# Substitutions in a minibinder against a Bacillaceae thioredoxin domain-containing protein

The target is a thioredoxin domain-containing protein from Bacillaceae.

Target sequence: MKEISQDEIFLILNKNHTGLIYLYTPLCGTCQTASKILSVLEELLHVPIAQANLNYAPDLAINLSIESVPCLLIVIDGQIIEKLYAFHSVPYLYEKLNQWFDTKKVR

Starting binder: NSEEAYNEAMRAVLEMAQLLLERFEISDRKSREMLRRIYRKADRRLKRVLEEGLEDRFYDVALDILLEFIEDIKEEIRANN

Co-folded model of the target and the binder:
Amino acid sequence: MKEISQDEIFLILNKNHTGLIYLYTPLCGTCQTASKILSVLEELLHVPIAQANLNYAPDLAINLSIESVPCLLIVIDGQIIEKLYAFHSVPYLYEKLNQWFDTKKVR
Amino acid sequence: NSEEAYNEAMRAVLEMAQLLLERFEISDRKSREMLRRIYRKADRRLKRVLEEGLEDRFYDVALDILLEFIEDIKEEIRANN
Repeated sequence: MKEISQDEIFLILNKNHTGLIYLYTPLCGTCQTASKILSVLEELLHVPIAQANLNYAPDLAINLSIESVPCLLIVIDGQIIEKLYAFHSVPYLYEKLNQWFDTKKVR
Repeated sequence: NSEEAYNEAMRAVLEMAQLLLERFEISDRKSREMLRRIYRKADRRLKRVLEEGLEDRFYDVALDILLEFIEDIKEEIRANN
């Protein structure tokens, strides 16, 4: 997953881009497994997932009401349409994301 | 029970490996070969988790195996063309 800054995240929102943004911190015990799940998922979907360390993004937690990490932001046309905090498995997240991304067209 | 956790992790590895092979359009012949290899790798590594009694490590180890398999697929694609 590509590391991005707080400014790049705000650019995605302000420019009405579409994407997946994973928020983590280095001391988060569950974030390592979540990162592995998302890395497998990125390959299954062929949809890039960006990541950002929330410790270097203090304005995000406040402005976007981020409750905890790990957190996956689903952004459609500059709008956060969903914030996912549950990282149960690859199939679980695949089903959630398939609602917003037509994975059948990424062959 | 640890044997159930082994079985669930092995099933997850093989099911997701098959989805990955399909996603990357690997030929049926090569897919069978690669599935055999990942099964042997997964069996060895997940049996070590079982023997060590590390019951919360099965899925994390399964994910590591799958991430390695993704690199094997990418290498196969590069080598084949």

All structures and changes in binding described here are computed predictions, unconfirmed by measurement.

## 1. R23->L + Y59->M + I70->S + K74->Y

Binder R23, on helix 1, hydrogen-bonds to the target's L44 backbone and rests against H46. On helix 3, Y59 contacts target I37 and S89 and hydrogen-bonds to the V90 backbone, I70 meets target V40 and E43, and K74 forms a salt bridge with E43.

Predicted binding is much weaker, and the starting design remains the incumbent. The variant cannot be placed reliably on the target, and no single substitution can be blamed.

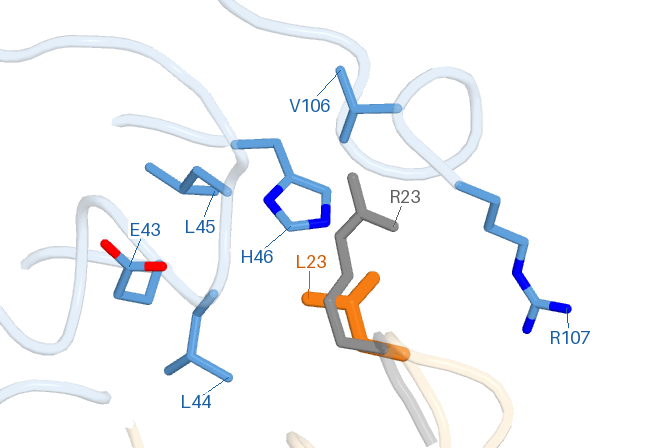
R23->L overlaid on the earlier pose near target L44 and H46, with the old side chain gray, the new one orange and target residues blue. Throughout, dashed lines are the polar contacts of just the one model drawn; the description keeps to bonds found in a majority of the models.

## 2. Y59->W + D64->S

These helix 3 substitutions enlarge the ring beside target I37, S89 and V90 and remove a carboxylate paired with target K36.

The modelled interface deteriorates. W59 retains only target S89, S64 has no steady partner, and binder D60 loses its bonds to target T33 and K36. Losing both salt bridges to K36 may contribute.

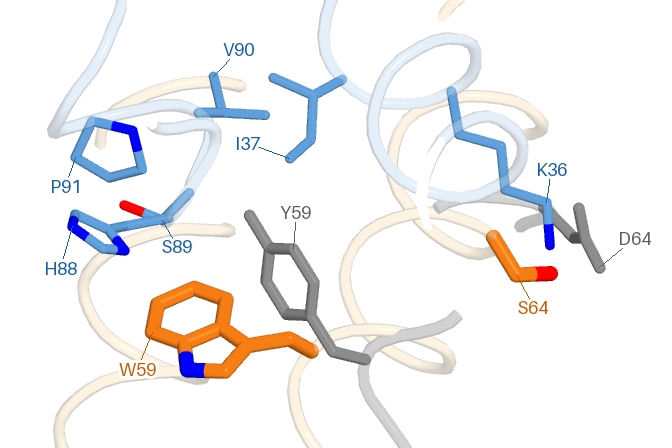
Y59->W + D64->S with target K36, I37, S89 and V90.

## 3. R23->W

A bulky indole replaces the arginine that reaches target H46 and the L44 backbone.

Predicted affinity is far lower, and no dependable pose emerges. This lone substitution suggests that a rigid ring cannot reproduce arginine's flexible reach and hydrogen bonding.

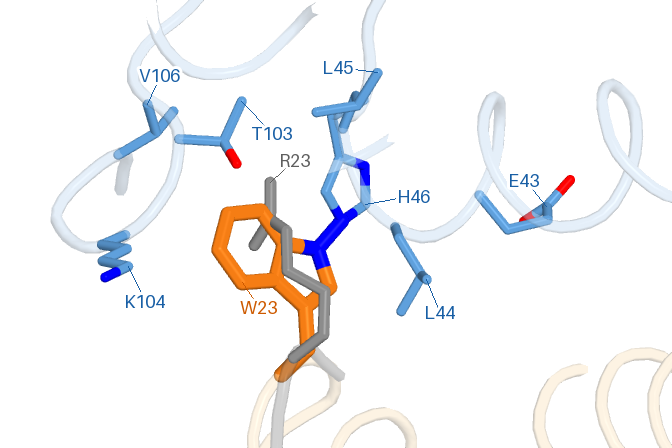
R23->W beside target L44, H46 and T103.

## 4. F24->H + Y59->Q

Both positions become more polar. F24, ending helix 1, lies against target H46, while Y59 engages target I37, S89 and V90.

The predicted effect is positive, making this variant the incumbent. H24 only grazes target E43 and H46, and Q59 brushes target T33, I37, H88 and S89. Binder L19 now meets target Y94, a hydrophobic contact that may help, though neither substitution's own contacts explain the gain.

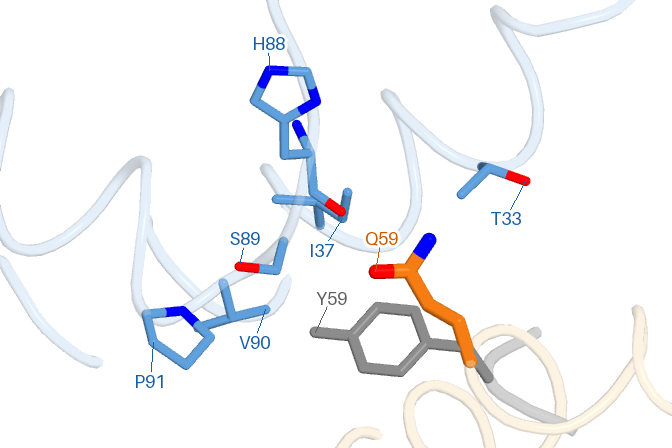
Y59->Q among target T33, I37, H88 and S89.

## 5. L19->G + R23->F

On helix 1, L19 leans on target Y94. R23 touches target L44, H46 and T103 and hydrogen-bonds to H46.

Predicted binding is weaker than the incumbent's. G19 makes no lasting contact, and F23 keeps only packing against H46. The missing leucine surface and hydrogen bond are plausible causes, and glycine may also loosen the helix.

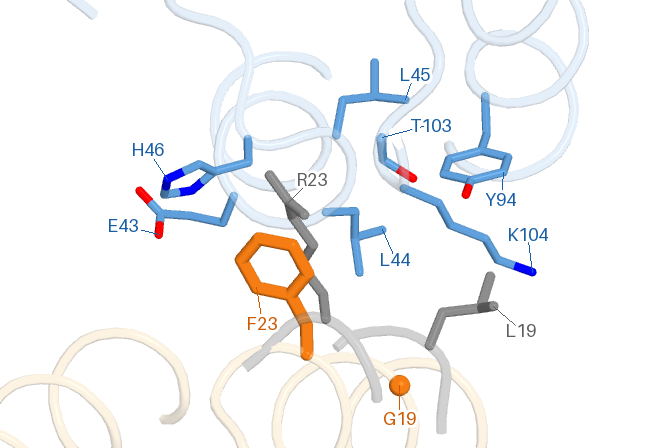
L19->G + R23->F with target L44, H46, Y94 and T103.

## 6. A5->M + A12->M + A17->G + E22->A

Of these helix 1 residues, A12 skims target P91 and the others have no steady target partner.

The modelled interface improves, and all four substitutions join the incumbent. M12 settles against P91, and binder L66 gains contact with target V40, while M5, G17 and A22 remain unengaged. Methionine's longer nonpolar reach is a likely explanation, but its contribution is not isolated.

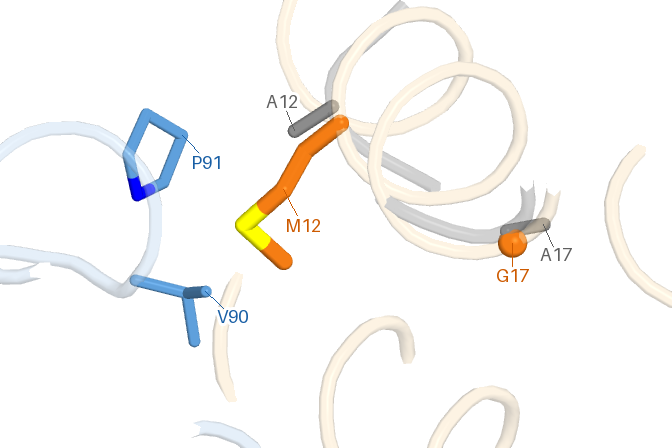
A12->M + A17->G with target V90 and P91.

## 7. M12->V + Q59->Y

In the incumbent, M12 covers target P91 and Q59 hydrogen-bonds to the backbone of target H88.

Predicted affinity is lower. V12 loses P91, probably because valine is too short. Y59 trades the H88 bond for its earlier contacts with target I37, S89 and V90. Either change could be responsible.

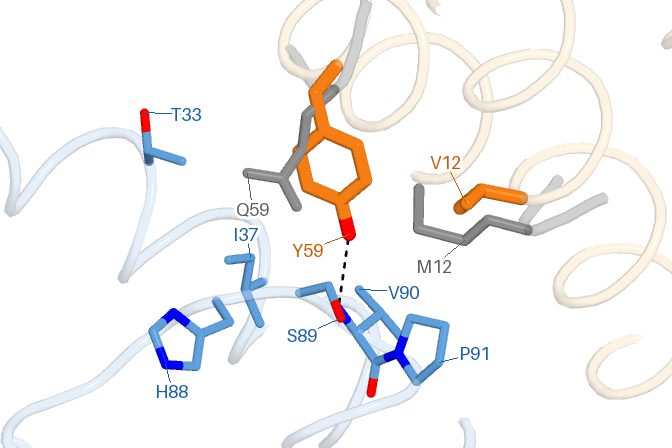
M12->V + Q59->Y near target I37, H88, V90 and P91.

## 8. L19->R + L20->Y + D64->A + I70->T

On helix 1, L19 contacts target Y94, and L20 contacts target E43 and L44. On helix 3, D64 pairs with target K36, and I70 sits against target V40 and E43.

The predicted effect is strongly negative. The binder's placement is uncertain, so new contacts cannot be read. Making three hydrophobic positions more polar while removing a salt bridge probably costs too much.

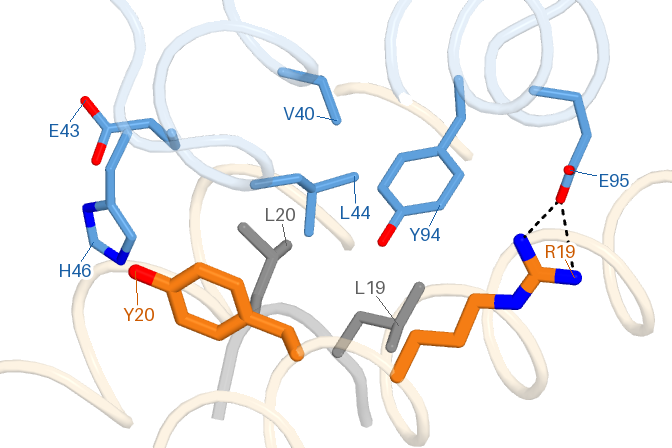
L19->R + L20->Y with target E43, L44 and Y94.

## 9. M16->L + R23->T + Q59->M + I70->V

M16, on helix 1, touches target V90, and R23 touches target H46. Q59 bonds to the target's H88 backbone, and I70 spans target V40 and E43.

This combination gives weaker predicted binding. L16 keeps V90 and T23 makes a backbone hydrogen bond to H46, but M59 only brushes target T33 and V70 loses V40. Binder H24 gains target H46, while M12 and L66 lose target P91 and V40, respectively. Thinner hydrophobic coverage and the missing H88 bond may outweigh the gains.

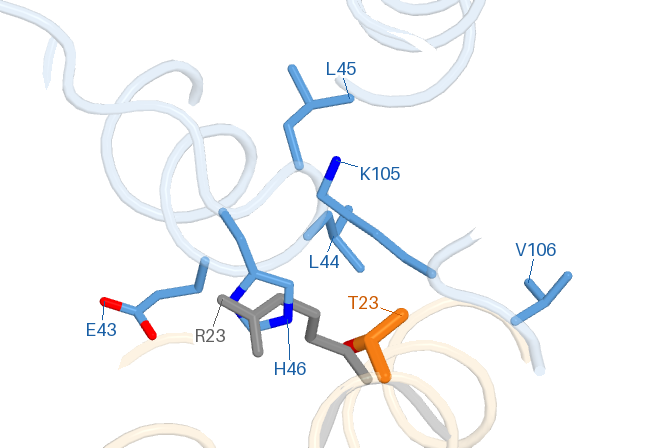
R23->T near target L44, H46 and K105.

## 10. I70->A

The isoleucine over target V40 and E43 shrinks to a methyl side chain.

The modelled interface deteriorates. A70 reaches only E43, and the hydrogen bonds from binder H24 to target E43 and from Q59 to target H88 disappear. Isoleucine's bulk seems both to cover V40 and to help seat the binder.

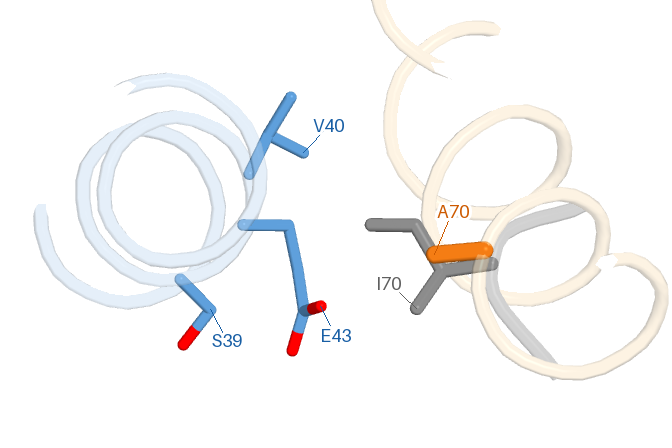
I70->A opposite target S39, V40 and E43.

## 11. M12->W + D64->W

Tryptophan replaces both the methionine on target P91 and an aspartate paired with target K36.

Predicted affinity is much lower. W12 contacts target V90 and P91, W64 lies against K36 without a salt bridge, and binder L67 loses target S39. The added surface apparently cannot offset lost charge pairing or possible crowding.

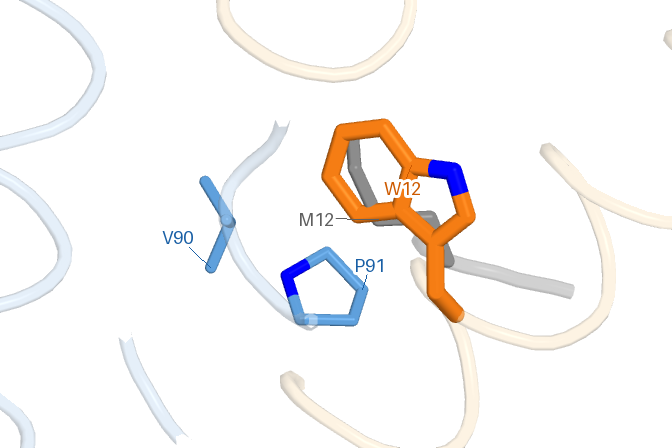
M12->W beside target V90 and P91.

## 12. Q59->Y

The glutamine bonded to the target's H88 backbone reverts to tyrosine, this time alone.

The predicted effect is negative. Y59 again contacts target I37 and S89 and bonds to the V90 backbone, so broader contact does not ensure stronger predicted binding. Glutamine may fit this target loop more comfortably, and the reversion could account for some or all of the loss in variant 7.

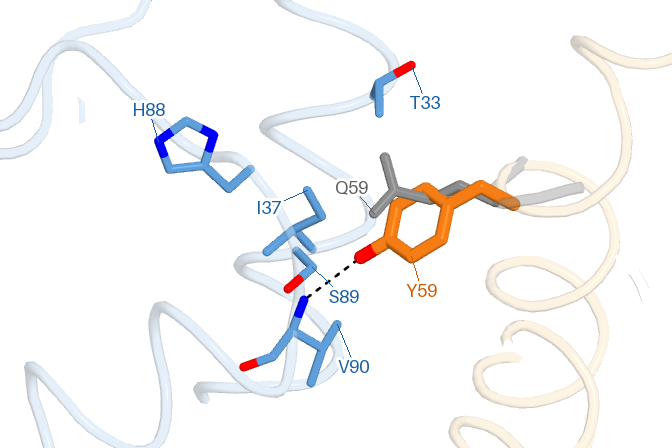
Q59->Y with target I37, H88, S89 and V90.

## 13. A9->Q

A9, on helix 1, has no regular contact with the target.

Predicted binding is stronger, and Q9 enters the incumbent. It finds no steady partner either, so the contacts do not explain the gain. An indirect effect on the helix is possible.

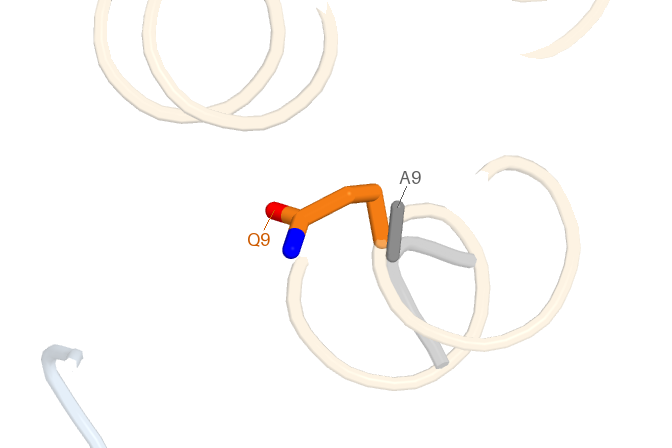
A9->Q, with no target residue close enough to draw.

## 14. L20->I + E25->D + D60->N + L63->M

L20 meets target E43 and L44, while binder loop residue E25 is unengaged. On helix 3, D60 forms a salt bridge with target K36, and L63 rests on target K36 and I37.

The modelled interface deteriorates sharply. I20 keeps only L44, D25 stays unengaged, and N60 holds K36 through a hydrogen bond alone, although M63 adds target V90. The lost charge and the altered branching at position 20 are plausible causes.

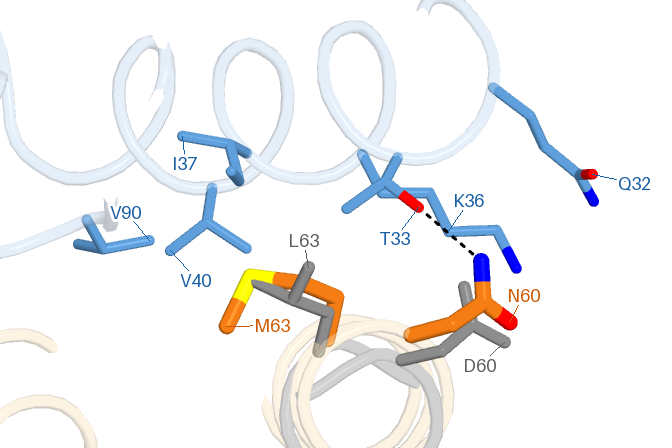
D60->N + L63->M with target K36, I37 and V90.

## 15. N7->D + L54->R

Neither binder residue, N7 on helix 1 or L54 in a loop, steadily touches the target.

Predicted affinity is essentially unchanged, and the incumbent stays. D7 and R54 also remain off the interface, which probably explains why their charges are tolerated.

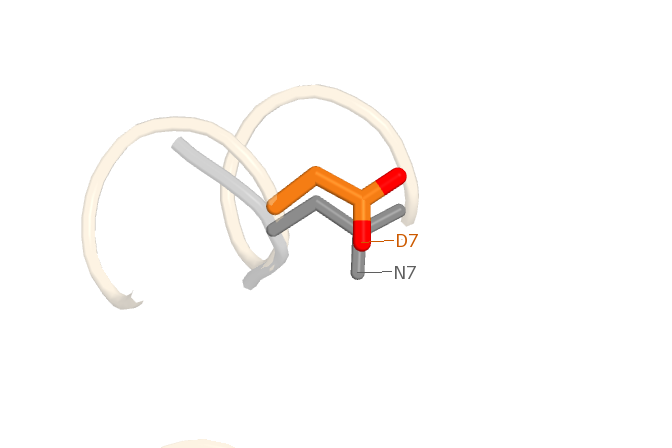
N7->D, with no target residue within drawing range.

## 16. L20->V + R23->W + E25->K + L66->K

L20 contacts target E43 and L44, and R23 hydrogen-bonds to target H46 and the L44 backbone. E25 has no steady partner, and L66, on helix 3, covers target V40.

Predicted binding is far weaker, with no trustworthy pose. R23->W was already very damaging alone in variant 3, and a lysine charge beside nonpolar V40 may add to the cost.

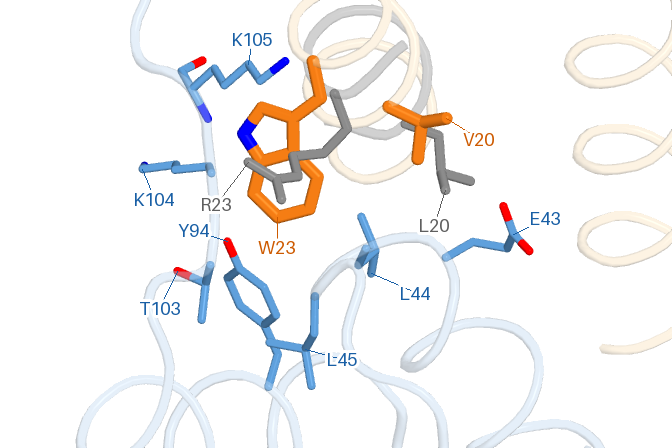
L20->V + R23->W overlaid on the earlier pose near target E43, L44 and T103.

## 17. L19->A + L20->E + I70->L + K74->M

L19 rests on target Y94. The other three converge on target E43: L20 also touches target L44, I70 also touches target V40, and K74 supplies a salt bridge.

The predicted effect is strongly negative, and the binding geometry is unresolved. Placing a glutamate near E43 while removing its lysine partner plausibly creates repulsion.

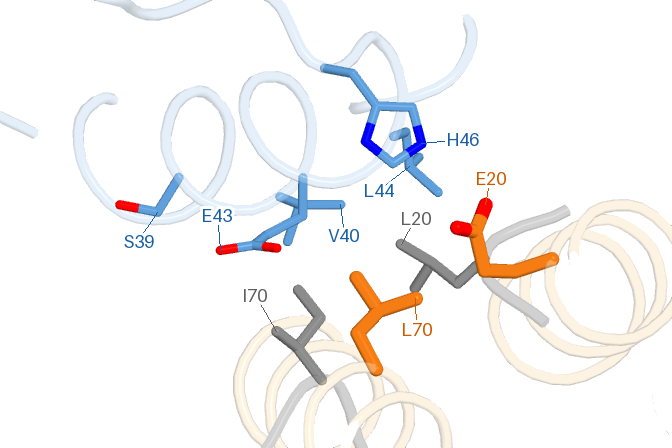
L20->E + I70->L with target V40, E43 and L44.

## The resulting design and what the predictions favor

The best design carries A5->M + A9->Q + A12->M + A17->G + E22->A + F24->H + Y59->Q. Its predicted binding is much stronger than the starting binder's, and its interface is modelled with confidence.

Final binder: NSEEMYNEQMRMVLEMGQLLLARHEISDRKSREMLRRIYRKADRRLKRVLEEGLEDRFQDVALDILLEFIEDIKEEIRANN

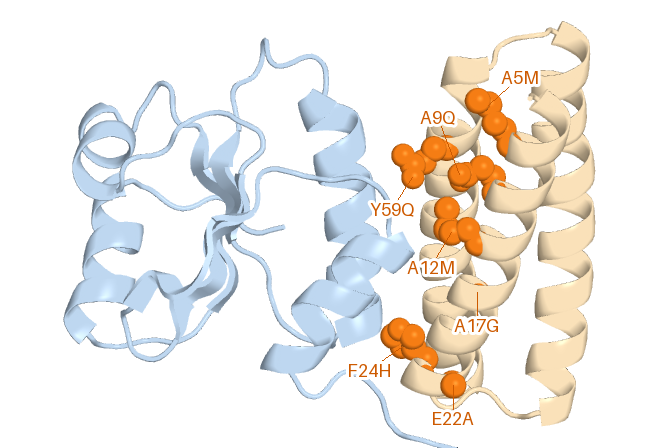
The final complex, with the target pale blue, the binder pale orange and side chains that differ from the start as orange spheres.

The predictions favor medium-sized nonpolar side chains along two binder helices. On helix 1, M12, M16, L19 and L20 cover target P91, V90, Y94 and L44, respectively. On helix 3, L63, L66, L67 and I70 line the target helix from K36 to E43. Only I70 is tested alone, and it is favored over alanine.

Around this patch, the predictions favor complementary polar groups: acidic D60 and D64 for target K36, basic K74 and hydrogen-bonding H24 for target E43, and R23 for target H46 and the L44 backbone. At binder position 59, glutamine bonded to the target's H88 backbone is preferred to tyrosine.

The predictions clearly disfavor tryptophan at binder position 23. On the less direct evidence of combined substitutions, they also argue against removing salt bridges, shrinking the hydrophobic contact residues or putting charges in their place.